# Shaping a minibinder for a methionine sulfoxide reductase

The target is a eukaryotic peptide-methionine (R)-S-oxide reductase, or possibly one domain of it. Enzymes of this family repair oxidised methionine in proteins.

Target sequence: MSVSVLSKGSVKKTDQEWKSLLSREEYRILREKGTERAGSGEYDKFYPKKGEGHFACRGCGNPLYSAAAKFNSGCGWPAFDKCYKGAVTTHVDNSFGMRRVEIVCGACGGHLGHVFEGERMTDTNERHCVNSVSIRFVKGVEPSGADEEKVTGY

Starting design, a helical minibinder of 70 residues: QRERERQERLLREFDRLLDRLAEEVAAEEDPEARRELRQEVFDFLQWVASHPALQEHRERIEREMRRRLR

Computed backbone of the complex, before any changes:
């Protein structure tokens, strides 16, 4: 079965529809921009090998990250150094007086977390710091021919 | 040496941020709004504490956050 990255903005649901589909914690994180407790997430210490699957948006199923993009940052949340082309959108987040770059699912706008750059942990020089609750690992399927990209820098 | 000095600077900056935000939570007089703000502040500070230079202090940071944001 082939899968592909969904078009940006293509998944639109009302708040009530999201509340009926998501658990309270999923809604708090995906729709209300919450953060799961560090070290608590299902995928925090989960490192699938290339070819074993991909990570999709838990809200809408949009493929977001390949298994190979996941790396060990030691920070208590799943970390990825690149995403499928077009899958992730960024927004400047100035909450609480600190400038961060929020990352969201490109298809439904679900909150994923934040992206940091300049840490030099991998060759892309960026870390998508993502809530496990925002994603779901899909075994044995990867988007066919999908390019991967950075969302920071140029 | 320089790494230790950078970690100490970032930790001081974090402590000041924690103090300021804890005061903002405490200043919210409506109990329901205060509970919501506390959760938002806690979530935000967890992301701030994800900075690699703060990882050696993660347990101390979490303990202080829980104490100050009770």
């Amino acid at each position: 079965m082939s899968v592909s990255v969904l078009s940006k903005g293509s998944v639109k649901k009302t708040d009530q529809e999201w509340k009926s589909l998501l658990s309270r914690e999923e809604y708090r994180i995906l729709r209300e921009k919450g953060t799961e407790r560090a070290g608590s997430g299902e995928y925090d210490k989960f490192y699938p090998k290339k070819g074993e699957g991909h990570f999709a948006c838990r809200g809408c199923g949009n493929p977001l990250y390949s298994a190979a993009a996941k790396f060990n940052s030691g920070c208590g949340w799943p970390a990825f150094d690149k995403c499928y082309k077009g899958a992730v959108t960024t927004h400047v987040d100035n909450s609480f007086g600190m400038r961060r770059v929020e990352i969201v699912c490109g298809a439904c706008g679900g909150h994923l977390g934040h992206v940091f750059e300049g840490e030099r942990m991998t060759d892309t020089n960026e870390r998508h710091c993502v809530n496990s609750v925002s994603i779901r690992f899909v075994k044995g399927v990867e988007p066919s021919g999908a390019d991967e990209e950075k969302v920071t820098g140029y | 040496q320089r790494e230790r000095e950078r970690q100490e600077r970032l930790l001081r900056e974090f402590d000041r941020l924690l103090d300021r935000l804890a005061e903002e939570v405490a200043a919210e007089e409506d109990p329901e709004a205060r509970r919501e703000l506390r959760q938002e502040v806690f979530d935000f500070l967890q992301w701030v504490a994800s900075h690699p230079a703060l990882q050696e202090h993660r347990e101390r940071i979490e303990r202080e956050m829980r104490r100050r944001l009770r």

The site on the target is mostly loops, including Gly34 to Ala38, Gly74 to Trp77, Ser95 to Arg99 and Glu119 to Met121. Strands contribute Arg100, His114, Phe116 and Arg127, and a helix adds Arg28. The binder meets this surface mainly with its second helix and the loop that follows.

Every structure here, and every gain, loss or tie, is computed rather than measured. Each candidate makes one substitution in the binder and is compared with the working design, the best one so far.

## 1. With p.Ser50Lys, would the binder be predicted to hold on more firmly?

No, less firmly. Ser50, in the binder's second helix, rests against the target's Trp77, and its backbone hydrogen-bonds to the target's Arg127. With lysine, the model finds no convincing way to seat the binder. A long, positive side chain probably fits poorly so near an arginine. The starting design stays.

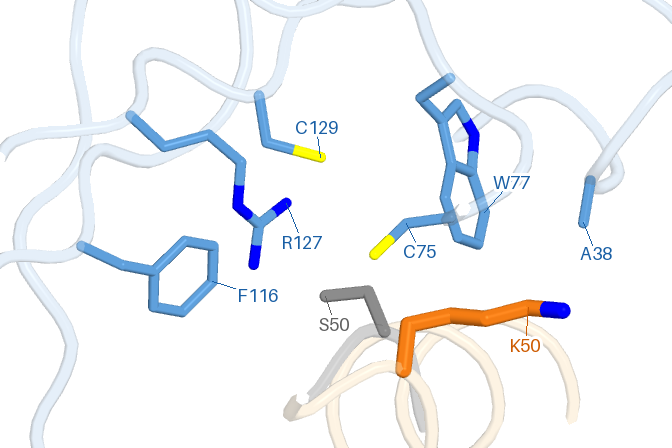
The p.Ser50Lys substitution near the target's Trp77 and Arg127, with the old side chain in gray, the new one in orange and target residues in blue. The close-ups each come from a single predicted structure, whose polar contacts are dashed; the description keeps to bonds found in a majority of the models.

## 2. Can p.Gln55Leu out-bind the working design in the model?

No, it ties. Gln55, in the loop after the binder's second helix, touches the target's Cys75. Leucine keeps that contact and also reaches the target's Gly74, but the added nonpolar contact seems to count for little. Gln55 is retained.

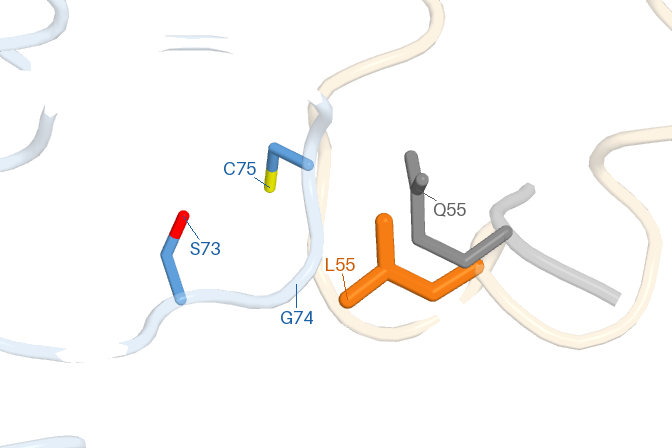
The p.Gln55Leu substitution beside the target's Ser73, Gly74 and Cys75.

## 3. With p.Arg58Trp, is predicted binding tightened or loosened?

Seemingly neither. Arg58, in the binder's third helix, hydrogen-bonds to the backbone of the target's Cys75. Tryptophan gives up that bond and leans on the target's Ala38, perhaps trading one modest contact for another. Arg58 stays.

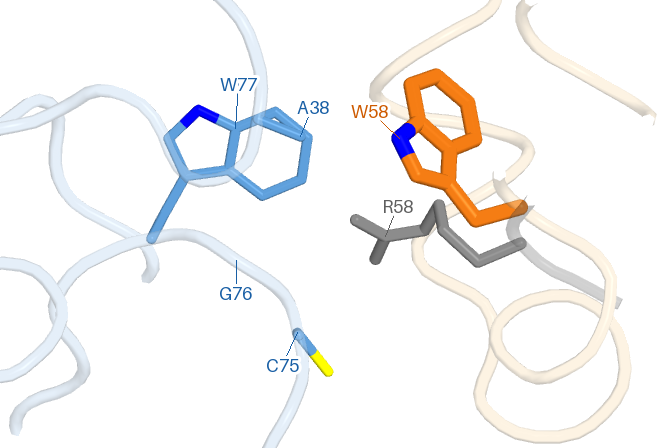
The p.Arg58Trp substitution with the target's Ala38, Cys75 and Trp77.

## 4. Is p.Pro52Arg expected to benefit engagement of the target?

Yes, it is beneficial in the model. Pro52, in the binder's loop, lies against the target's Glu119 and Met121. Arginine preserves these contacts and hydrogen-bonds to Glu119, both through its own backbone and to the glutamate's backbone. Proline has no backbone NH or polar side chain to donate such bonds, which may explain the gain.

Elsewhere, the binder's Trp47 meets the target's His114, while the binder's Asp43 loses its backbone partner at the target's Thr35. This candidate becomes the working design.

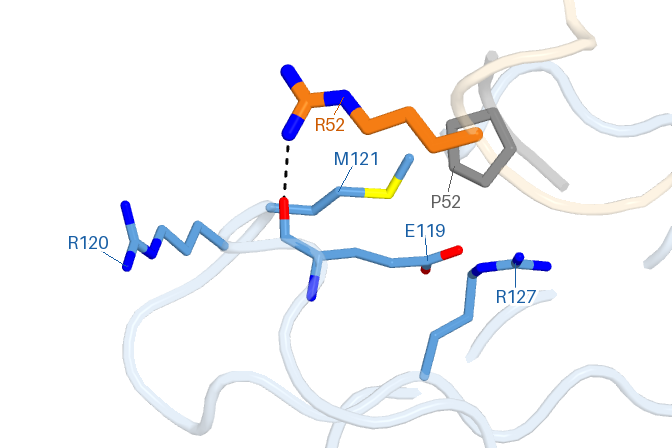
The p.Pro52Arg substitution beside the target's Glu119, Arg120 and Met121.

## 5. Would you expect p.His51Pro to destabilise the complex?

Yes, the modelled complex is likely destabilised. His51, in the binder's loop, sits against the target's Phe116, whereas proline only grazes the target's Cys75 and Glu119. Its neighbours suffer too: Ser50 loses its hydrogen bond to the target's Arg127, and Arg52 loses those to Glu119. Proline's constrained backbone probably reshapes the loop, so His51 is kept.

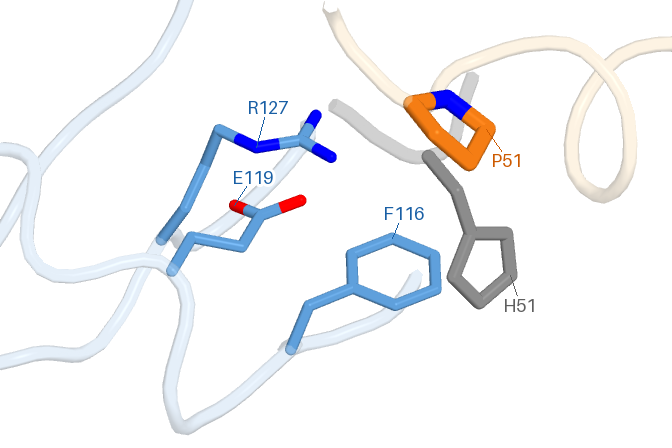
The p.His51Pro substitution near the target's Phe116, Glu119 and Arg127.

## 6. Would p.Arg52His give the binder a firmer predicted grip?

No, a weaker one. Histidine in this binder loop still touches the target's Glu119 and bonds to it through its own backbone. However, it loses arginine's bond to the Glu119 backbone and the contact with the target's Met121. The shorter side chain apparently cannot span the same stretch. Arg52 remains.

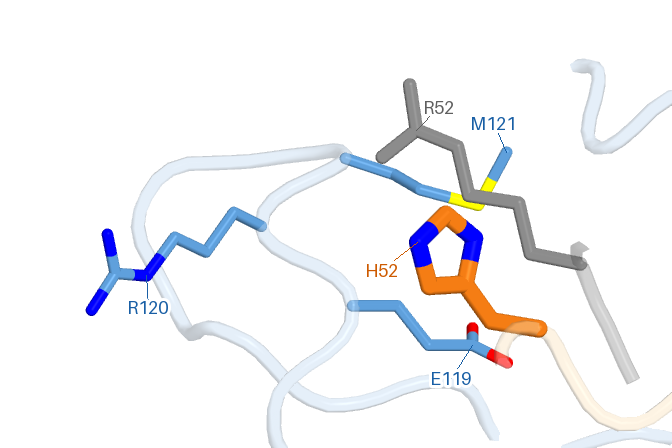
The p.Arg52His substitution with the target's Glu119, Arg120 and Met121.

## 7. Can p.Trp47Phe beat the working design on predicted binding?

No, it falls far short. Trp47, in the binder's second helix, nestles among the target's Met98, Arg100, His114 and Phe116. Phenylalanine yields no reliable docked structure. Aromatic character alone seems insufficient, and the larger indole ring is probably needed to fill this space. Trp47 stays.

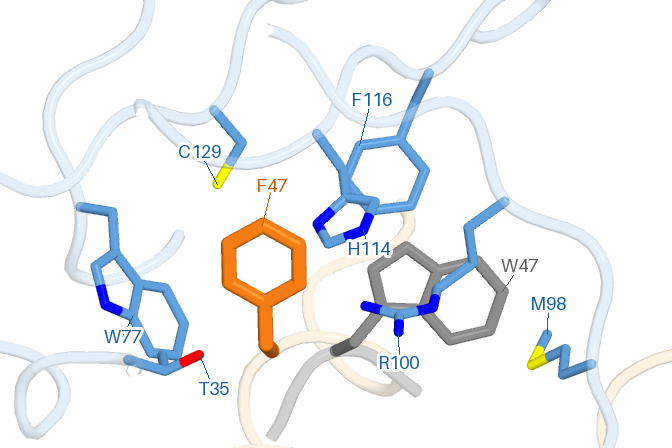
The p.Trp47Phe substitution among target residues including Met98, Arg100, His114 and Phe116.

## 8. Does p.Leu21His tighten or loosen modelled binding?

It tightens it, by the look of the prediction. Leu21, in the binder's first helix, touches the target's Phe96, and so does histidine. Meanwhile, the binder's Leu17 gains contact with the target's Met98, and the binder's Arg58 regains its bond to the target's Cys75 backbone. A flat, polar ring may suit this phenylalanine-bearing loop better, though the unchanged local contact does not establish why. His21 joins Arg52 in the working design.

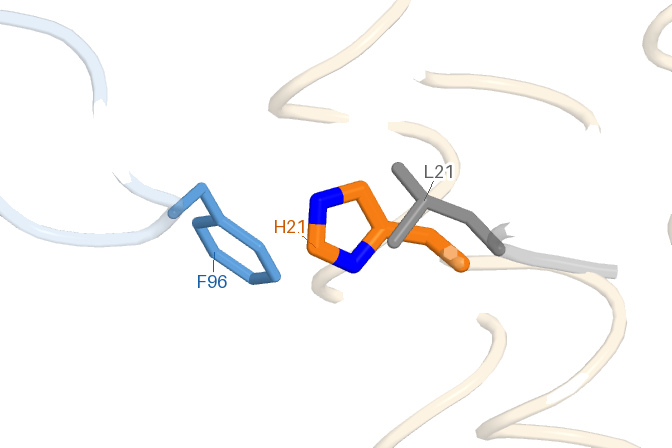
The p.Leu21His substitution beside the target's Phe96.

## 9. Can p.Arg52Leu be regarded as beneficial for predicted engagement?

No, it is strongly detrimental in the model. The binder's Arg52 hydrogen-bonds to the target's Glu119 and lies along Met121, but with leucine the binder's placement becomes uncertain. A branched hydrocarbon has neither arginine's reach nor its polar tip, both of which may matter against this target loop. Arg52 is retained.

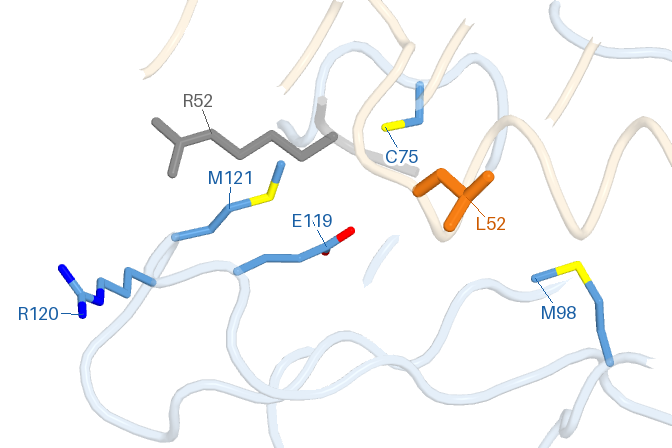
The p.Arg52Leu variant laid onto the earlier design's pose, with the target's Glu119, Arg120 and Met121.

## 10. Is p.Ser50Val expected to destabilise the complex?

Yes, the predicted loss of stability is large. The binder's Ser50 fits against the target's Trp77, with its backbone bonded to Arg127. Valine, like lysine, leaves no trustworthy binding arrangement. Since charged and nonpolar replacements both fare poorly, limited room is a plausible common cause. Ser50 stays.

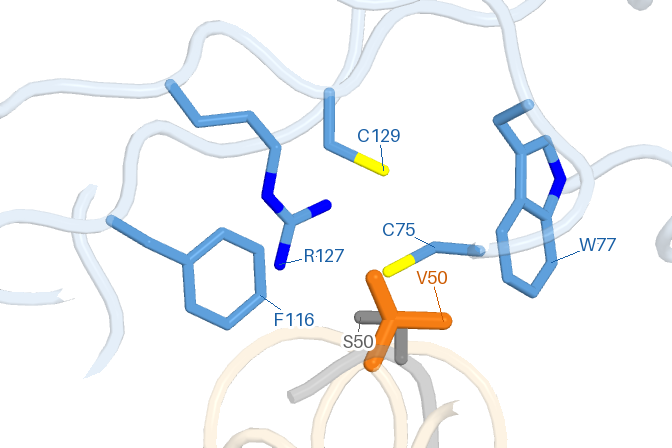
The p.Ser50Val variant laid onto the earlier design's pose, near the target's Trp77 and Arg127.

## 11. With p.Arg58Glu, would the modelled binder hold on more firmly?

No, much less firmly. The binder's Arg58 touches the target's Cys75 and bonds to its backbone, while glutamate makes no lasting contact with the target. Losing the bond is unlikely to be the whole story, since tryptophan loses it and ties. Glutamate offers no replacement contact, and its negative charge may be unwelcome near backbone carbonyls. Arg58 is kept.

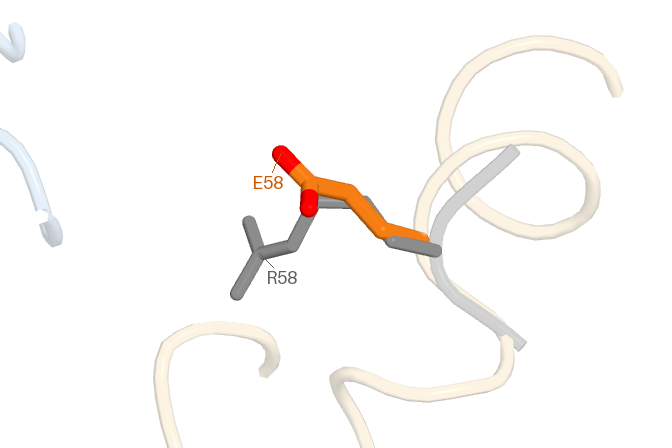
The p.Arg58Glu substitution, with the old binder laid onto the new pose and no target residue close enough to draw.

## 12. Is p.Gln39Arg predicted to out-bind the working design?

Yes, it is. Position 39, in the binder's second helix, only brushes the target's Arg28 with either side chain, so its own contacts do not explain the gain. The differences lie elsewhere: the binder's His21 now hydrogen-bonds to the backbone of the target's Phe96, and the binder's Glu40 settles against that residue. A salt bridge from the binder's Asp43 to the target's Arg28 disappears. The benefit may come from a subtle reseating of the binder, and Arg39 is carried forward.

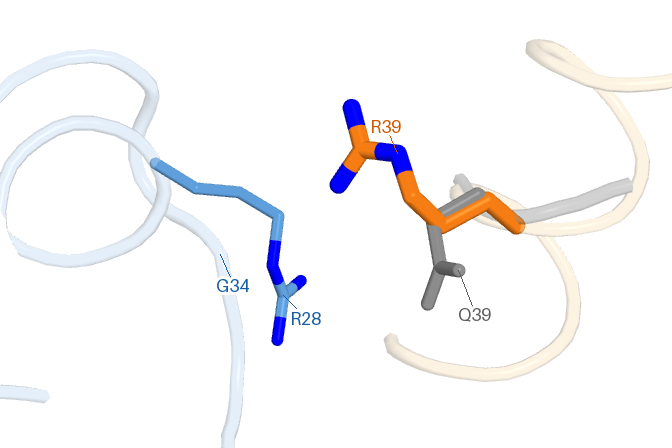
The p.Gln39Arg substitution near the target's Arg28 and Gly34.

## 13. With p.Glu40Lys, is computed binding tightened or loosened?

Loosened, by the look of it. Glutamate and lysine both touch the target's Phe96 from the binder's second helix. Further along, the binder's Gln46 loses its bond to the target's Ala38 backbone, and the binder's Trp47 leaves the target's Met98. Reversing the charge may nudge the helix, although the local contact gives no clear reason. Glu40 remains.

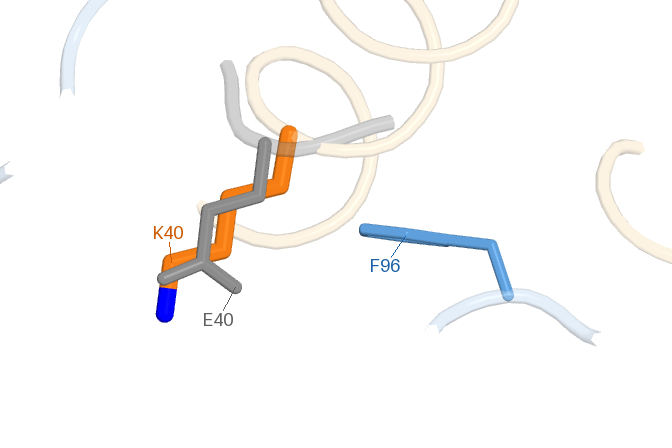
The p.Glu40Lys substitution beside the target's Phe96.

## 14. Is p.Val48Ile predicted to help the binder engage the target?

No, it is predicted to be markedly detrimental. Val48, in the binder's second helix, hardly reaches the target's Met98, whereas isoleucine presses against both Met98 and Arg100. The binder's neighbouring Trp47 loses those same partners and turns to the target's Thr35, Trp77 and Cys129. Gln46 of the binder also loses its bond to the target's Ala38. The extra bulk seems to displace a more valuable side chain, so Val48 stays.

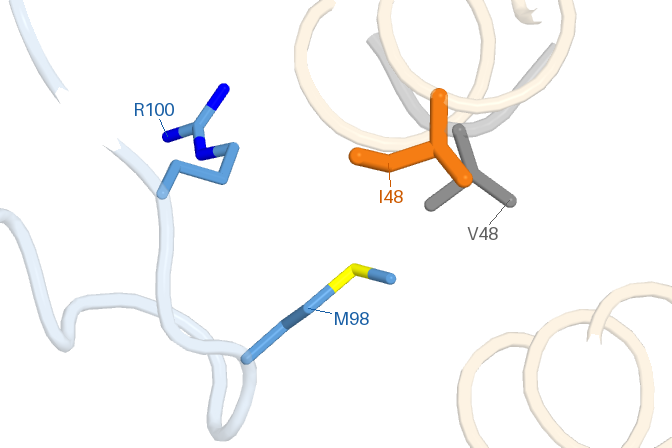
The p.Val48Ile substitution with the target's Met98 and Arg100.

## 15. Would you expect p.Arg52Tyr to make the complex less stable?

Yes, likely far less stable in the model. In the working design, the binder's Arg52 now bonds to the backbones of the target's Glu119 and Arg120 while touching Met121. Tyrosine abandons that loop and merely skims the target's Met98. The binder's His21 and Arg58 also lose their bonds to the target's backbone. A rigid ring seems unable to follow arginine's path, and Arg52 is kept.

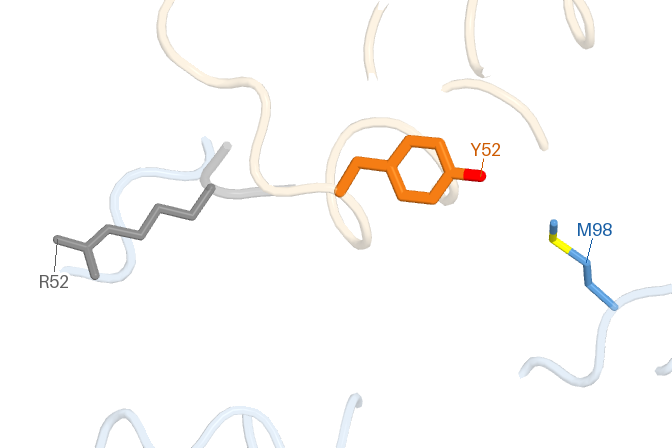
The p.Arg52Tyr substitution near the target's Met98, with the old binder laid onto the new pose.

## 16. Would p.Gln46Ile be predicted to strengthen the binder's hold?

No, it weakens the predicted hold considerably. Gln46, in the binder's second helix, rests on the target's Trp77 and hydrogen-bonds to the backbone of the target's Ala38. Isoleucine keeps the Trp77 contact but cannot make the bond, and the binder's Asp43 slips off the target's Thr35. The amide probably helps fasten the helix to this loop. Gln46 stays.

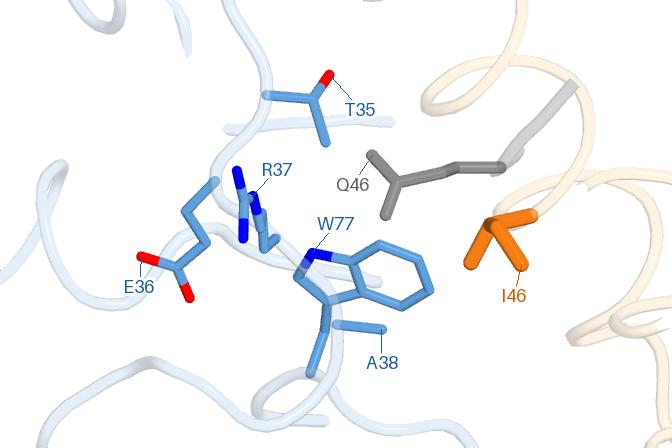
The p.Gln46Ile substitution with the target's Thr35 to Ala38 and Trp77.

## 17. Can p.Arg52Asn out-bind the working design in the prediction?

No, it falls well short. Asparagine in the binder's loop preserves the hydrogen bonds and contact with the target's Glu119, but reaches neither the Arg120 backbone nor Met121. The binder's Gln46 also loses its bond to the target's Ala38. Bonding to Glu119 alone appears insufficient: of the residues tried here, only arginine combines those bonds with contact at Met121. Arg52 remains.

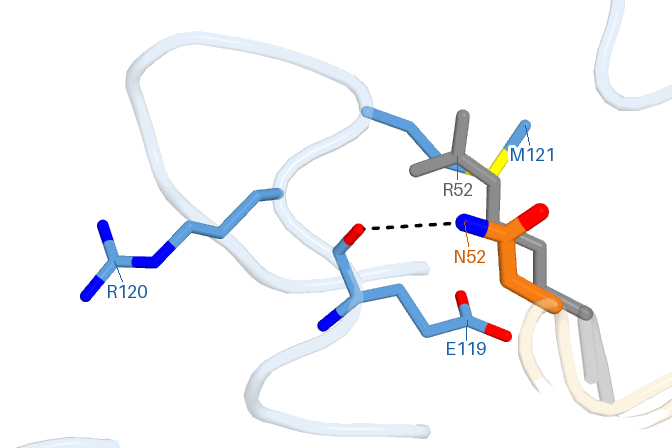
The p.Arg52Asn substitution beside the target's Glu119, Arg120 and Met121.

## What this target wants from a binder

The best design carries p.Leu21His, p.Gln39Arg and p.Pro52Arg. Its predicted binding is far better than that of the starting design, and its interface is modelled with confidence.

Final sequence: QRERERQERLLREFDRLLDRHAEEVAAEEDPEARRELRREVFDFLQWVASHRALQEHRERIEREMRRRLR

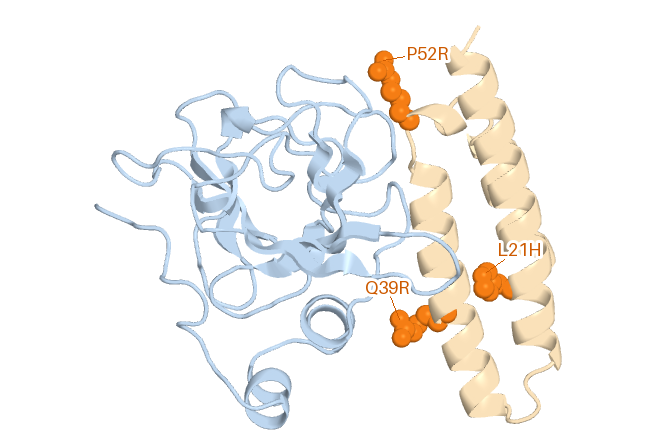
The whole final complex, with the target in pale blue, the binder in pale orange and side chains that differ from the start as orange spheres.

The predictions favor a large aromatic anchor, the binder's Trp47, set among the target's Met98, Arg100, His114 and Phe116. Around the target's Phe96 and Met98, they favor a cluster of binder residues: Leu17, His21, Glu40, Val41 and Phe44. Of these, Leu17, Val41 and Phe44 are never varied, so their ideal side chains remain open.

Along the target's loops, the predictions favor polar side chains that reach the backbone. The binder's Gln46 meets Ala38, its His21 meets Phe96, and its long, flexible Arg52 follows Glu119 to Met121. The binder's His51 supports the interface at the target's Phe116, and its Arg39 appears to help indirectly.

Binder positions 48 and 50 do best with the small side chains they already have, while 55 tolerates leucine and 58 tolerates tryptophan. The predictions argue against a smaller ring at 47, proline at 51, replacing arginine at 52, a purely nonpolar residue at 46, and charge reversal at 40 or 58.